A binder for this site on the DUF3006 domain-containing protein from Halolactibacillus has to cover greasy side chains while accommodating the charged ones among them. The surface spans both strands and helices, and burying a charge there without a partner can cost more than a hydrophobic contact repays.

The target sequence: MKTVAVIDRFSDQDTAVILVESVQKEFVVKQAELPQEAKPNDYLDVEIIGQTLRIIGINHEETSSRKTSIQDKMAKLRAKNSGVSRRRR

The starting binder, a nanobody: EVKLVESGGGLVQPGGSLRLSCAASGSIFFLFAIGWYRQTPGKQRDLVADIVNGVGINYGDSVKGRFTISRDNTKNTVYLQMNSLKPEDTAVYYCYGLTFLGDEYWGQGTQVTVSS

In silico complex, binder last:
């Protein structure tokens, strides 16, 4: 099954935790299996084969889109109560 | 379906303590952010405390040192310990969750009233 995943974090020196929302599972992989430029909070194209995760590559479009959406929502939540909204809707 | 359910609100005297709980139900396991916001009538919601992936724990300036947020992974629950409560802390407190897919969830709100 091909789906999108997110890098939650790097753990210790050689592993990473990958979250796959579509199956509600986390996977632990070697960092060497990741594209060289992959970072926490990057989104990946992945394939689930049985109980294993195959990393296809960084999904740059999803990474950009999700980071922007999440940042916008966090910014709206974190806006101080100034009495006058300065943020566009 | 995912729901956030708050509990623990109530009436307390200044200087007192309360502990709020927020339990997530359903399949919500991968939260980018979870925490507490509060609202007084006629004002916008303000950050009280949250836990944000990649950032850690954050507090609003007015509650630092008095409030503590924590998470119990075994019960899929987040807590807000509120100490040294002041009348200014009177508000409806909402649990908030944001998934890695960008979906937002709000609880129903629980009233906290600090009155002498």
């Amino acid at each position: 099954m091909k789906t999108v995943a997110v890098i939650d974090r790097f753990s210790d020196q050689d592993t990473a935790v990958i979250l796959v929302e579509s199956v509600q599972k986390e996977f632990v992989v070697k960092q060497a299996e990741l594209p060289q430029e992959a970072k926490p909070n990057d989104y990946l194209d992945v394939e689930i084969i049985g109980q294993t995760l195959r990393i296809i590559g960084i999904n740059h479009e999803e990474t950009s889109s999700r980071k922007t959406s999440i940042q916008d929502k966090m910014a709206k939540l974190r806006a101080k109560n100034s009495g006058v909204s300065r943020r566009r809707r | 379906e995912v729901k956030l359910v708050e509990s623990g609100g109530g009436l307390v005297q200044p200087g007192g303590s309360l502990r709020l709980s927020c339990a997530a139900s359903g399949s919500i396991f991968f939260l980018f952010a979870i925490g507490w916001y509060r609202q007084t009538p006629g004002k916008q919601r303000d950050l009280v405390a949250d836990i944000v992936n990649g950032v850690g724990i954050n507090y609003g300036d007015s509650v630092k040192g008095r409030f503590t947020i924590s998470r119990d992974n075994t019960k899929n629950t987040v807590y807000l310990q509120m100490n040294s409560l002041k009348p200014e802390d009177t508000a409806v407190y909402y649990c908030y969750g944001l998934t890695f897919l960008g979906d937002e969830y709000w609880g129903q709100g629980t009233q906290v009233t600090v009155s002498s």

Residues are numbered sequentially along each chain, with no antibody numbering scheme. All structures and binding changes here are computed, not measured. Each design is built on the best one so far, called the reference, and compared with it.

The first design changes F to L at position 30, in CDR1, and D to F at position 50, in CDR2. F30 rests on target L19, and D50 forms a salt bridge with target R78. As a result of these substitutions, predicted affinity decreases. No reliable pose emerges, though phenylalanine cannot supply the charge that paired with R78.

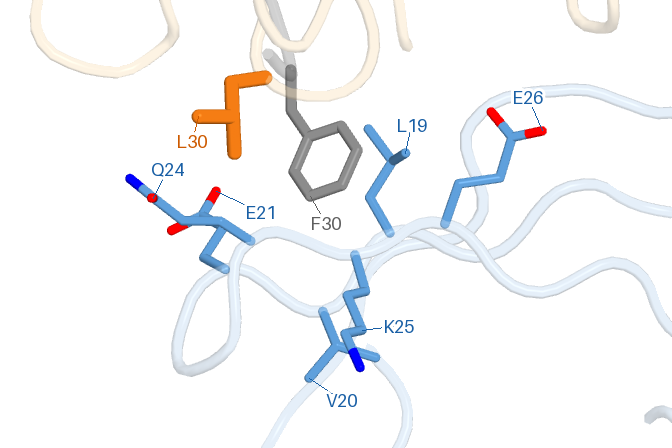
F to L at position 30 near target L19 and Q24, with the old side chain gray, the new one orange and target residues blue. Dashes in these pictures mark polar contacts in a single prediction; the text follows the consensus of the predictions, so the two can differ.

Next come D to Y at position 50, the partner of target R78, and T to M at position 99, where the CDR3 threonine grazes target I70. Carrying these, the binder is predicted to interact more weakly than the reference. The pose is uncertain, but both designs that remove D50 decline, suggesting its salt bridge matters.

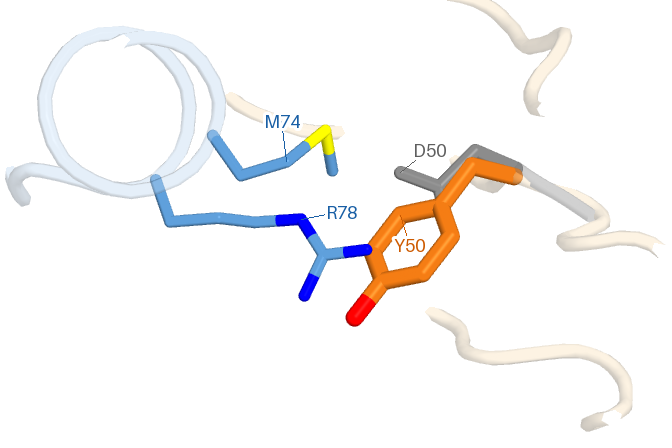
D to Y at position 50, overlaid on the reference pose, with target M74 and R78.

Three substitutions are made together: F to L at position 30, Y to E at position 96 and F to V at position 100. F30 touches target L19, Y96 touches target L77, and F100 covers target V6 and L19 while hydrogen bonding to Y43 through the backbone. The predicted outcome is a large decline. There is no dependable pose, but removing three aromatic rings and putting a charge beside a leucine plausibly undermines hydrophobic packing.

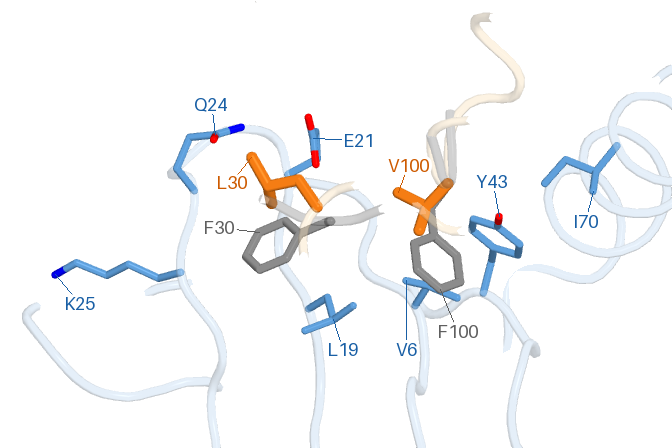
F to V at position 100 and F to L at position 30, overlaid on the reference pose, with target V6, L19 and Y43.

Still on the starting binder, consider F to R at position 29 and G to A at position 102. F29 has no stable target contact, and G102 makes a backbone hydrogen bond to target K73. With both in place, predicted binding is stronger, and this becomes the reference. A102 keeps that bond and adds contact with target S69, while R29 brushes target L19 and E26. Binder S27 gains a backbone bond to target Q24, and binder N53 loses its bond to target N41. The added methyl or the more polar position 29 could be responsible.

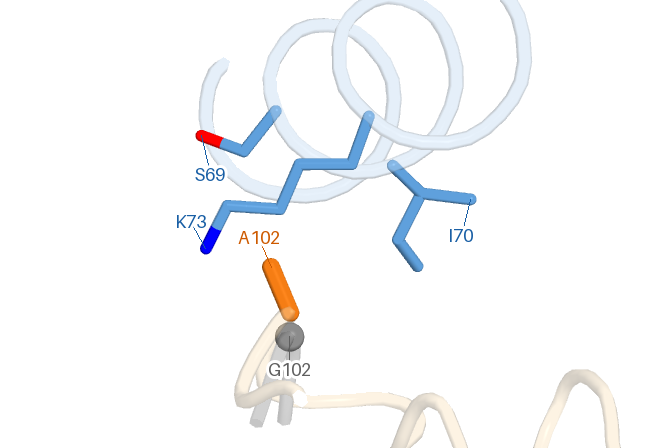
G to A at position 102, with target S69, I70 and K73.

The next design has R to M at position 29, F to L at position 30 and L to T at position 101. R29 skims target L19 and E26, and F30 now touches target L19, V20, Q24 and K25. L101 lies against target E21 and R66, with a backbone bond to R66. Modelled affinity falls as a result. M29 loses E26, L30 keeps only L19 and Q24, and T101 trades the backbone bond for a hydrogen bond to E21. That polar contact may not repay the lost hydrophobic surface.

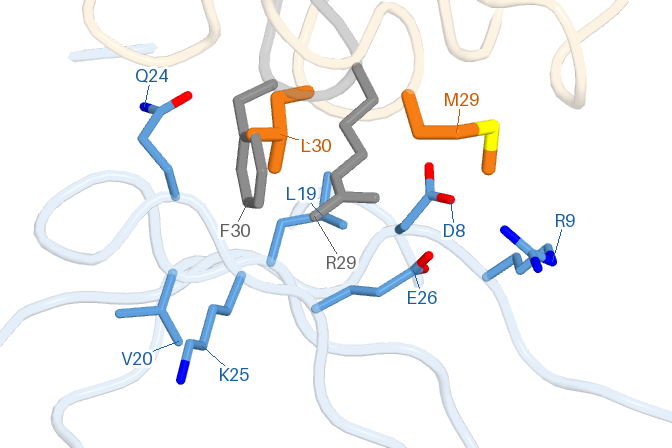
F to L at position 30 and R to M at position 29, with target L19, Q24 and E26.

Now S to L at position 27 accompanies F to L at position 30. S27 has its backbone bond to target Q24, and F30 spans target L19, V20, Q24 and K25. Carrying this pair, the binder forms a stronger predicted interaction and becomes the reference. L27 keeps the bond and adds packing against Q24, which may help, while L30 gives up only V20. Leucine at 30 therefore seems acceptable, and need not have caused the earlier declines.

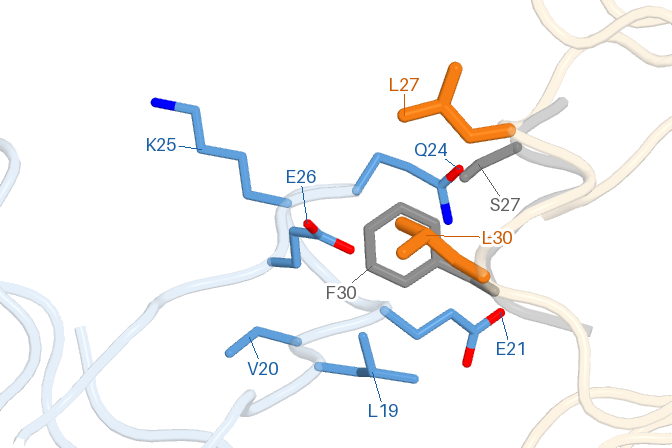
F to L at position 30 and S to L at position 27, with target L19, Q24 and K25.

Three substitutions follow: R to S at position 29, L to F at position 101 and A to E at position 102. In the reference, R29 forms a salt bridge with target E26, L101 touches target E21 and R66, and A102 meets target S69 and K73. The predicted outcome is an improvement, and all three are carried forward.

F101 retains the backbone bond to R66 and reaches target V4, A5, V6, L19, V20, E21 and Y43. E102 forms a salt bridge with R66, hydrogen bonds to S69 and lies along target I70 and K73. S29 hydrogen bonds to E26, and binder E104 gains a salt bridge with K73, although binder L27 leaves target Q24. A ring filling a largely hydrophobic patch, next to an acid among basic residues, probably explains the gain, but their shares cannot be separated.

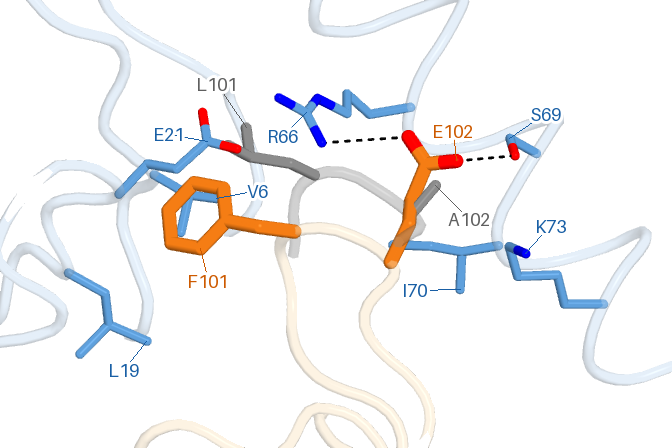
L to F at position 101 and A to E at position 102, with target V6, L19, E21, R66 and S69.

In CDR1, the next design has S to D at position 29 and L to H at position 30. S29 bonds to target E26, and L30 touches target L19 and Q24. With these in place, computed binding is weaker than for the reference. D29 sits close to E26, so repulsion is a likely cost, and H30 keeps only L19.

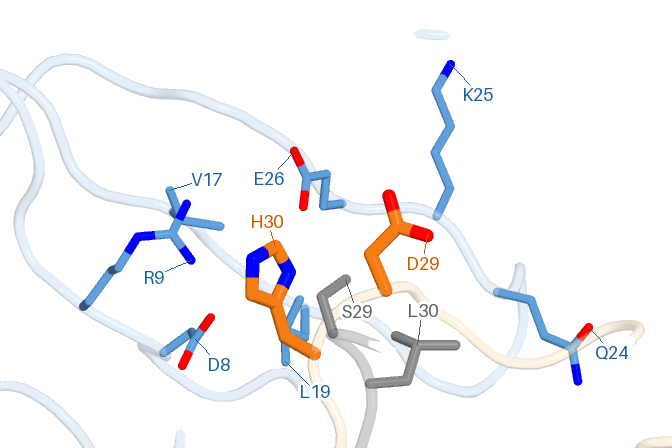
L to H at position 30 and S to D at position 29, with target L19, Q24 and E26.

Another design combines N to S at position 53 with F to Y at position 101. N53 lightly touches target D8 and N41, while F101 fills the patch around target V6 and L19. As a result, predicted affinity drops sharply. S53 gains a hydrogen bond to D8, but Y101 leaves the patch and bonds to target Q24. The patch may have no room or partner for a hydroxyl.

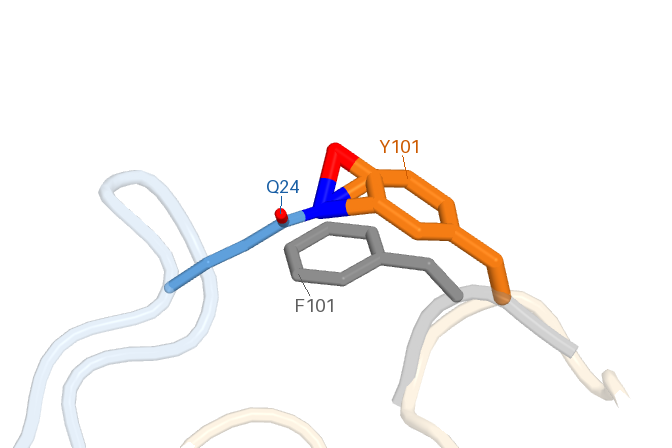
F to Y at position 101, with the reference overlaid on the new pose and target Q24 drawn.

Within CDR3, F to M at position 100 joins F to L at position 101. Both old rings touch target V6 and L19. Carrying these, the binder is expected to interact far more weakly than the reference. M100 keeps V6 and its backbone bond to target Y43 but trades L19 for target N41, and L101 touches only target E21. Aliphatic side chains apparently cover this surface less well than the two rings.

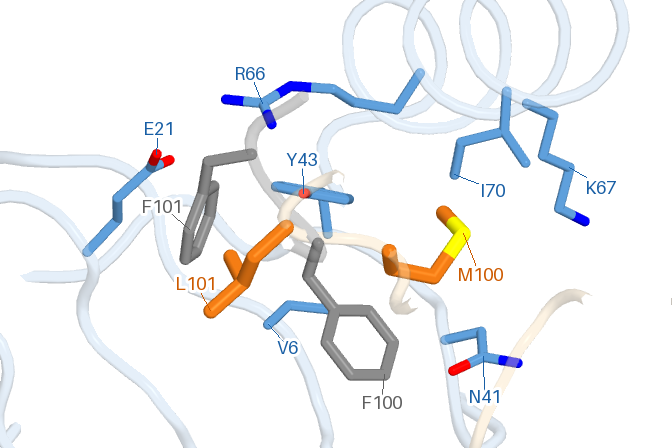
F to M at position 100 and F to L at position 101, with target V6, E21, N41 and Y43.

Two other substitutions are made: L to M at position 98, where leucine contacts target K73 and M74, and F to I at position 100, over target V6 and L19. The predicted outcome is a decline. The pose shifts, with M98 exchanging M74 for target I70, and both I100 and binder L30 losing L19. The ring at 100 may help hold the binder in register.

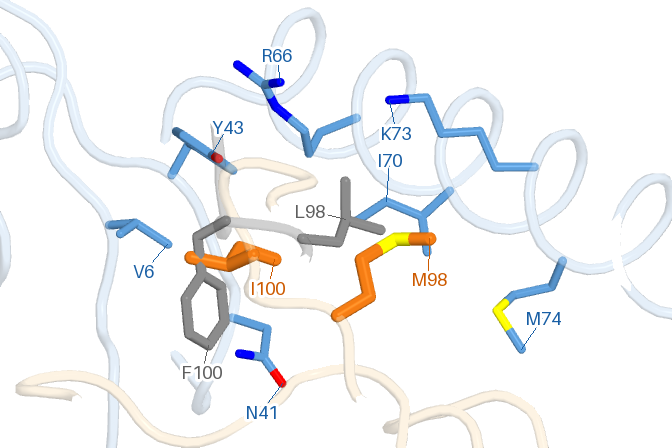
F to I at position 100 and L to M at position 98, with target V6, Y43, I70 and K73.

Next are N to K at position 58, Y to F at position 96 and F to Q at position 101. N58 grazes target R78, Y96 rests on target L77, and F101 occupies the hydrophobic patch. With these in place, predicted binding is far weaker. No trustworthy pose is available, but a polar amide in the patch and a lysine near R78 are both plausible liabilities.

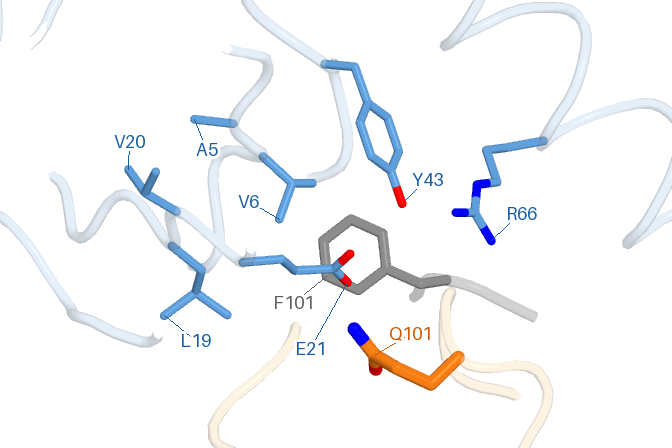
F to Q at position 101, with target V6, L19, E21 and Y43.

The following design has T to L at position 99 and D to Y at position 103, where the old residues only brush target I70 and Q24, respectively. Computed affinity decreases greatly as a result. The pose is unresolved, and such faint contacts do not explain the loss. These residues may instead support the shape of CDR3.

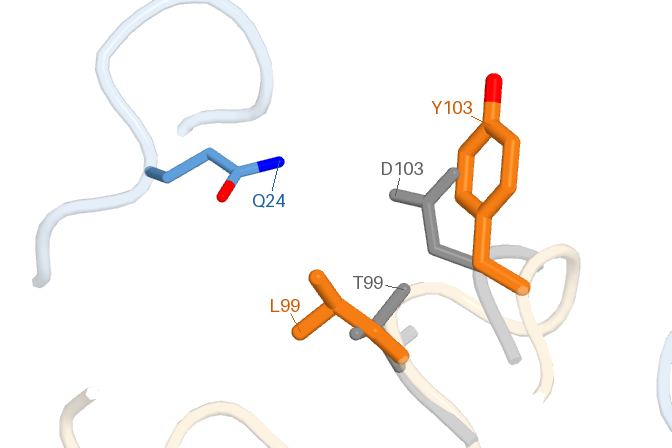
D to Y at position 103 and T to L at position 99, overlaid on the reference pose, with target Q24.

Then F to L at position 101 is paired with E to G at position 102, replacing the ring in the patch and the partner of target R66. Carrying both starting residues again, the binder has a far weaker predicted interaction than the reference. L101 and G102 make only backbone bonds, to target R66 and K73, and binder E104 loses its salt bridge. This supports the inference that 101 and 102 together drove the earlier gain.

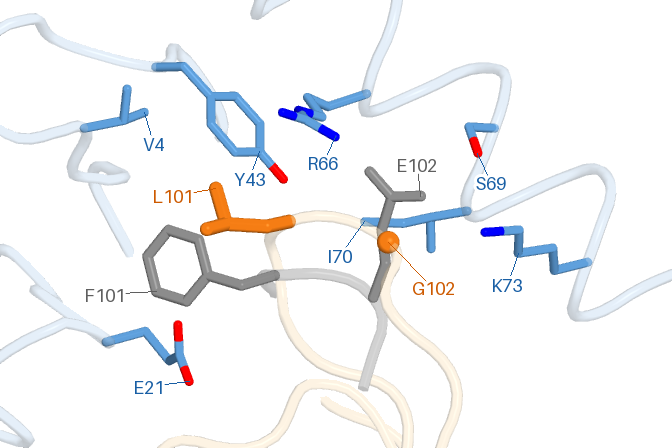
F to L at position 101 and E to G at position 102, with target V4, E21, R66 and K73.

Two further substitutions are made: L to F at position 30, beside target L19 and Q24, and E to D at position 102, which pairs with target R66. The predicted outcome is a decline. The shorter D102 pairs with target K73 instead, and binder E104 loses its bridge to that lysine. F30 spreads across target L19 and V20 while binder F101 loses both. Each new residue may be competing with another binder side chain.

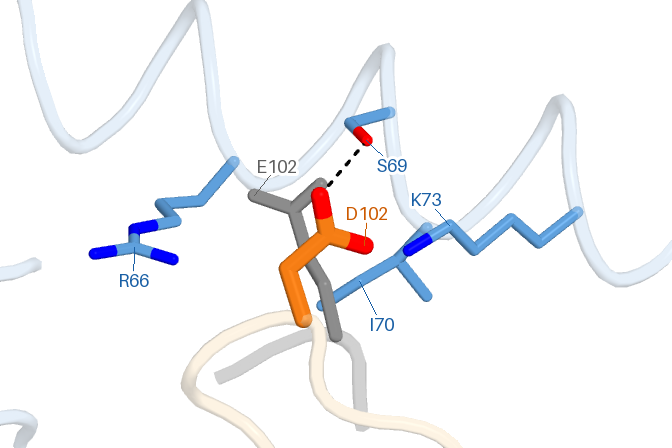
E to D at position 102, with target R66, S69, I70 and K73.

Another design carries F to Y at position 101, in the hydrophobic patch, and E to Q at position 104, the partner of target K73. With these in place, modelled binding is far weaker. No pose can be relied on, but the lost charge may add to the suspected cost of tyrosine at 101.

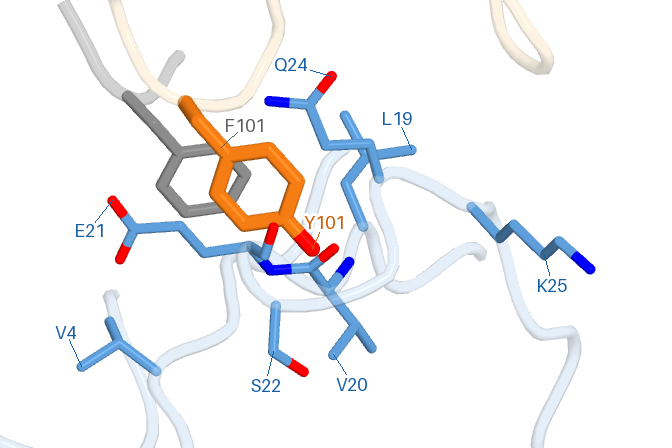
F to Y at position 101, overlaid on the reference pose, with target V4, L19, V20 and E21.

The best design overall is the seventh, with L27, S29, L30, F101 and E102. It is predicted to bind far better than the starting binder, with moderate confidence in the modelled interface.

Its sequence: EVKLVESGGGLVQPGGSLRLSCAASGLISLLFAIGWYRQTPGKQRDLVADIVNGVGINYGDSVKGRFTISRDNTKNTVYLQMNSLKPEDTAVYYCYGLTFFEDEYWGQGTQVTVSS

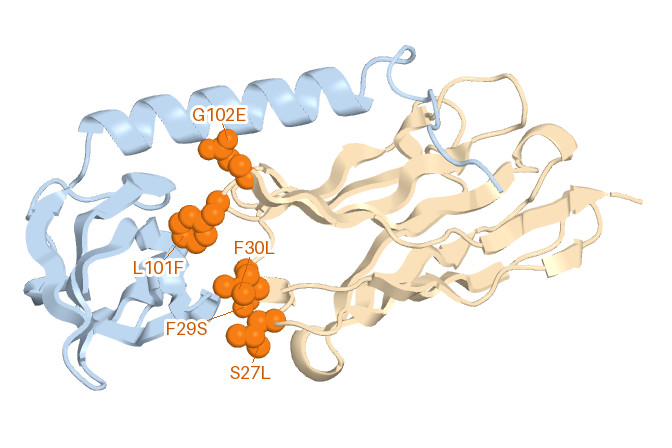
The whole final complex, with the target pale blue, the binder pale orange and side chains that differ from the start as orange spheres.

The predictions favor a CDR3 with phenylalanines at 100 and 101 over the target's V6 and L19 patch, and glutamates at 102 and 104 to meet target R66 and K73. Along the helical surface, they favor keeping binder D50 opposite target R78, binder L98 against target M74, and binder Y37, Y96 and W106 around target L77. In CDR1, serine at 29 and leucine at 30 suit the best design. They disfavor an acid at 29, smaller or more polar residues at 100 and 101, a shortened or neutralized acid at 102 or 104, and added bulk at 99 and 103. Because every design changes several residues at once, each preference remains an inference.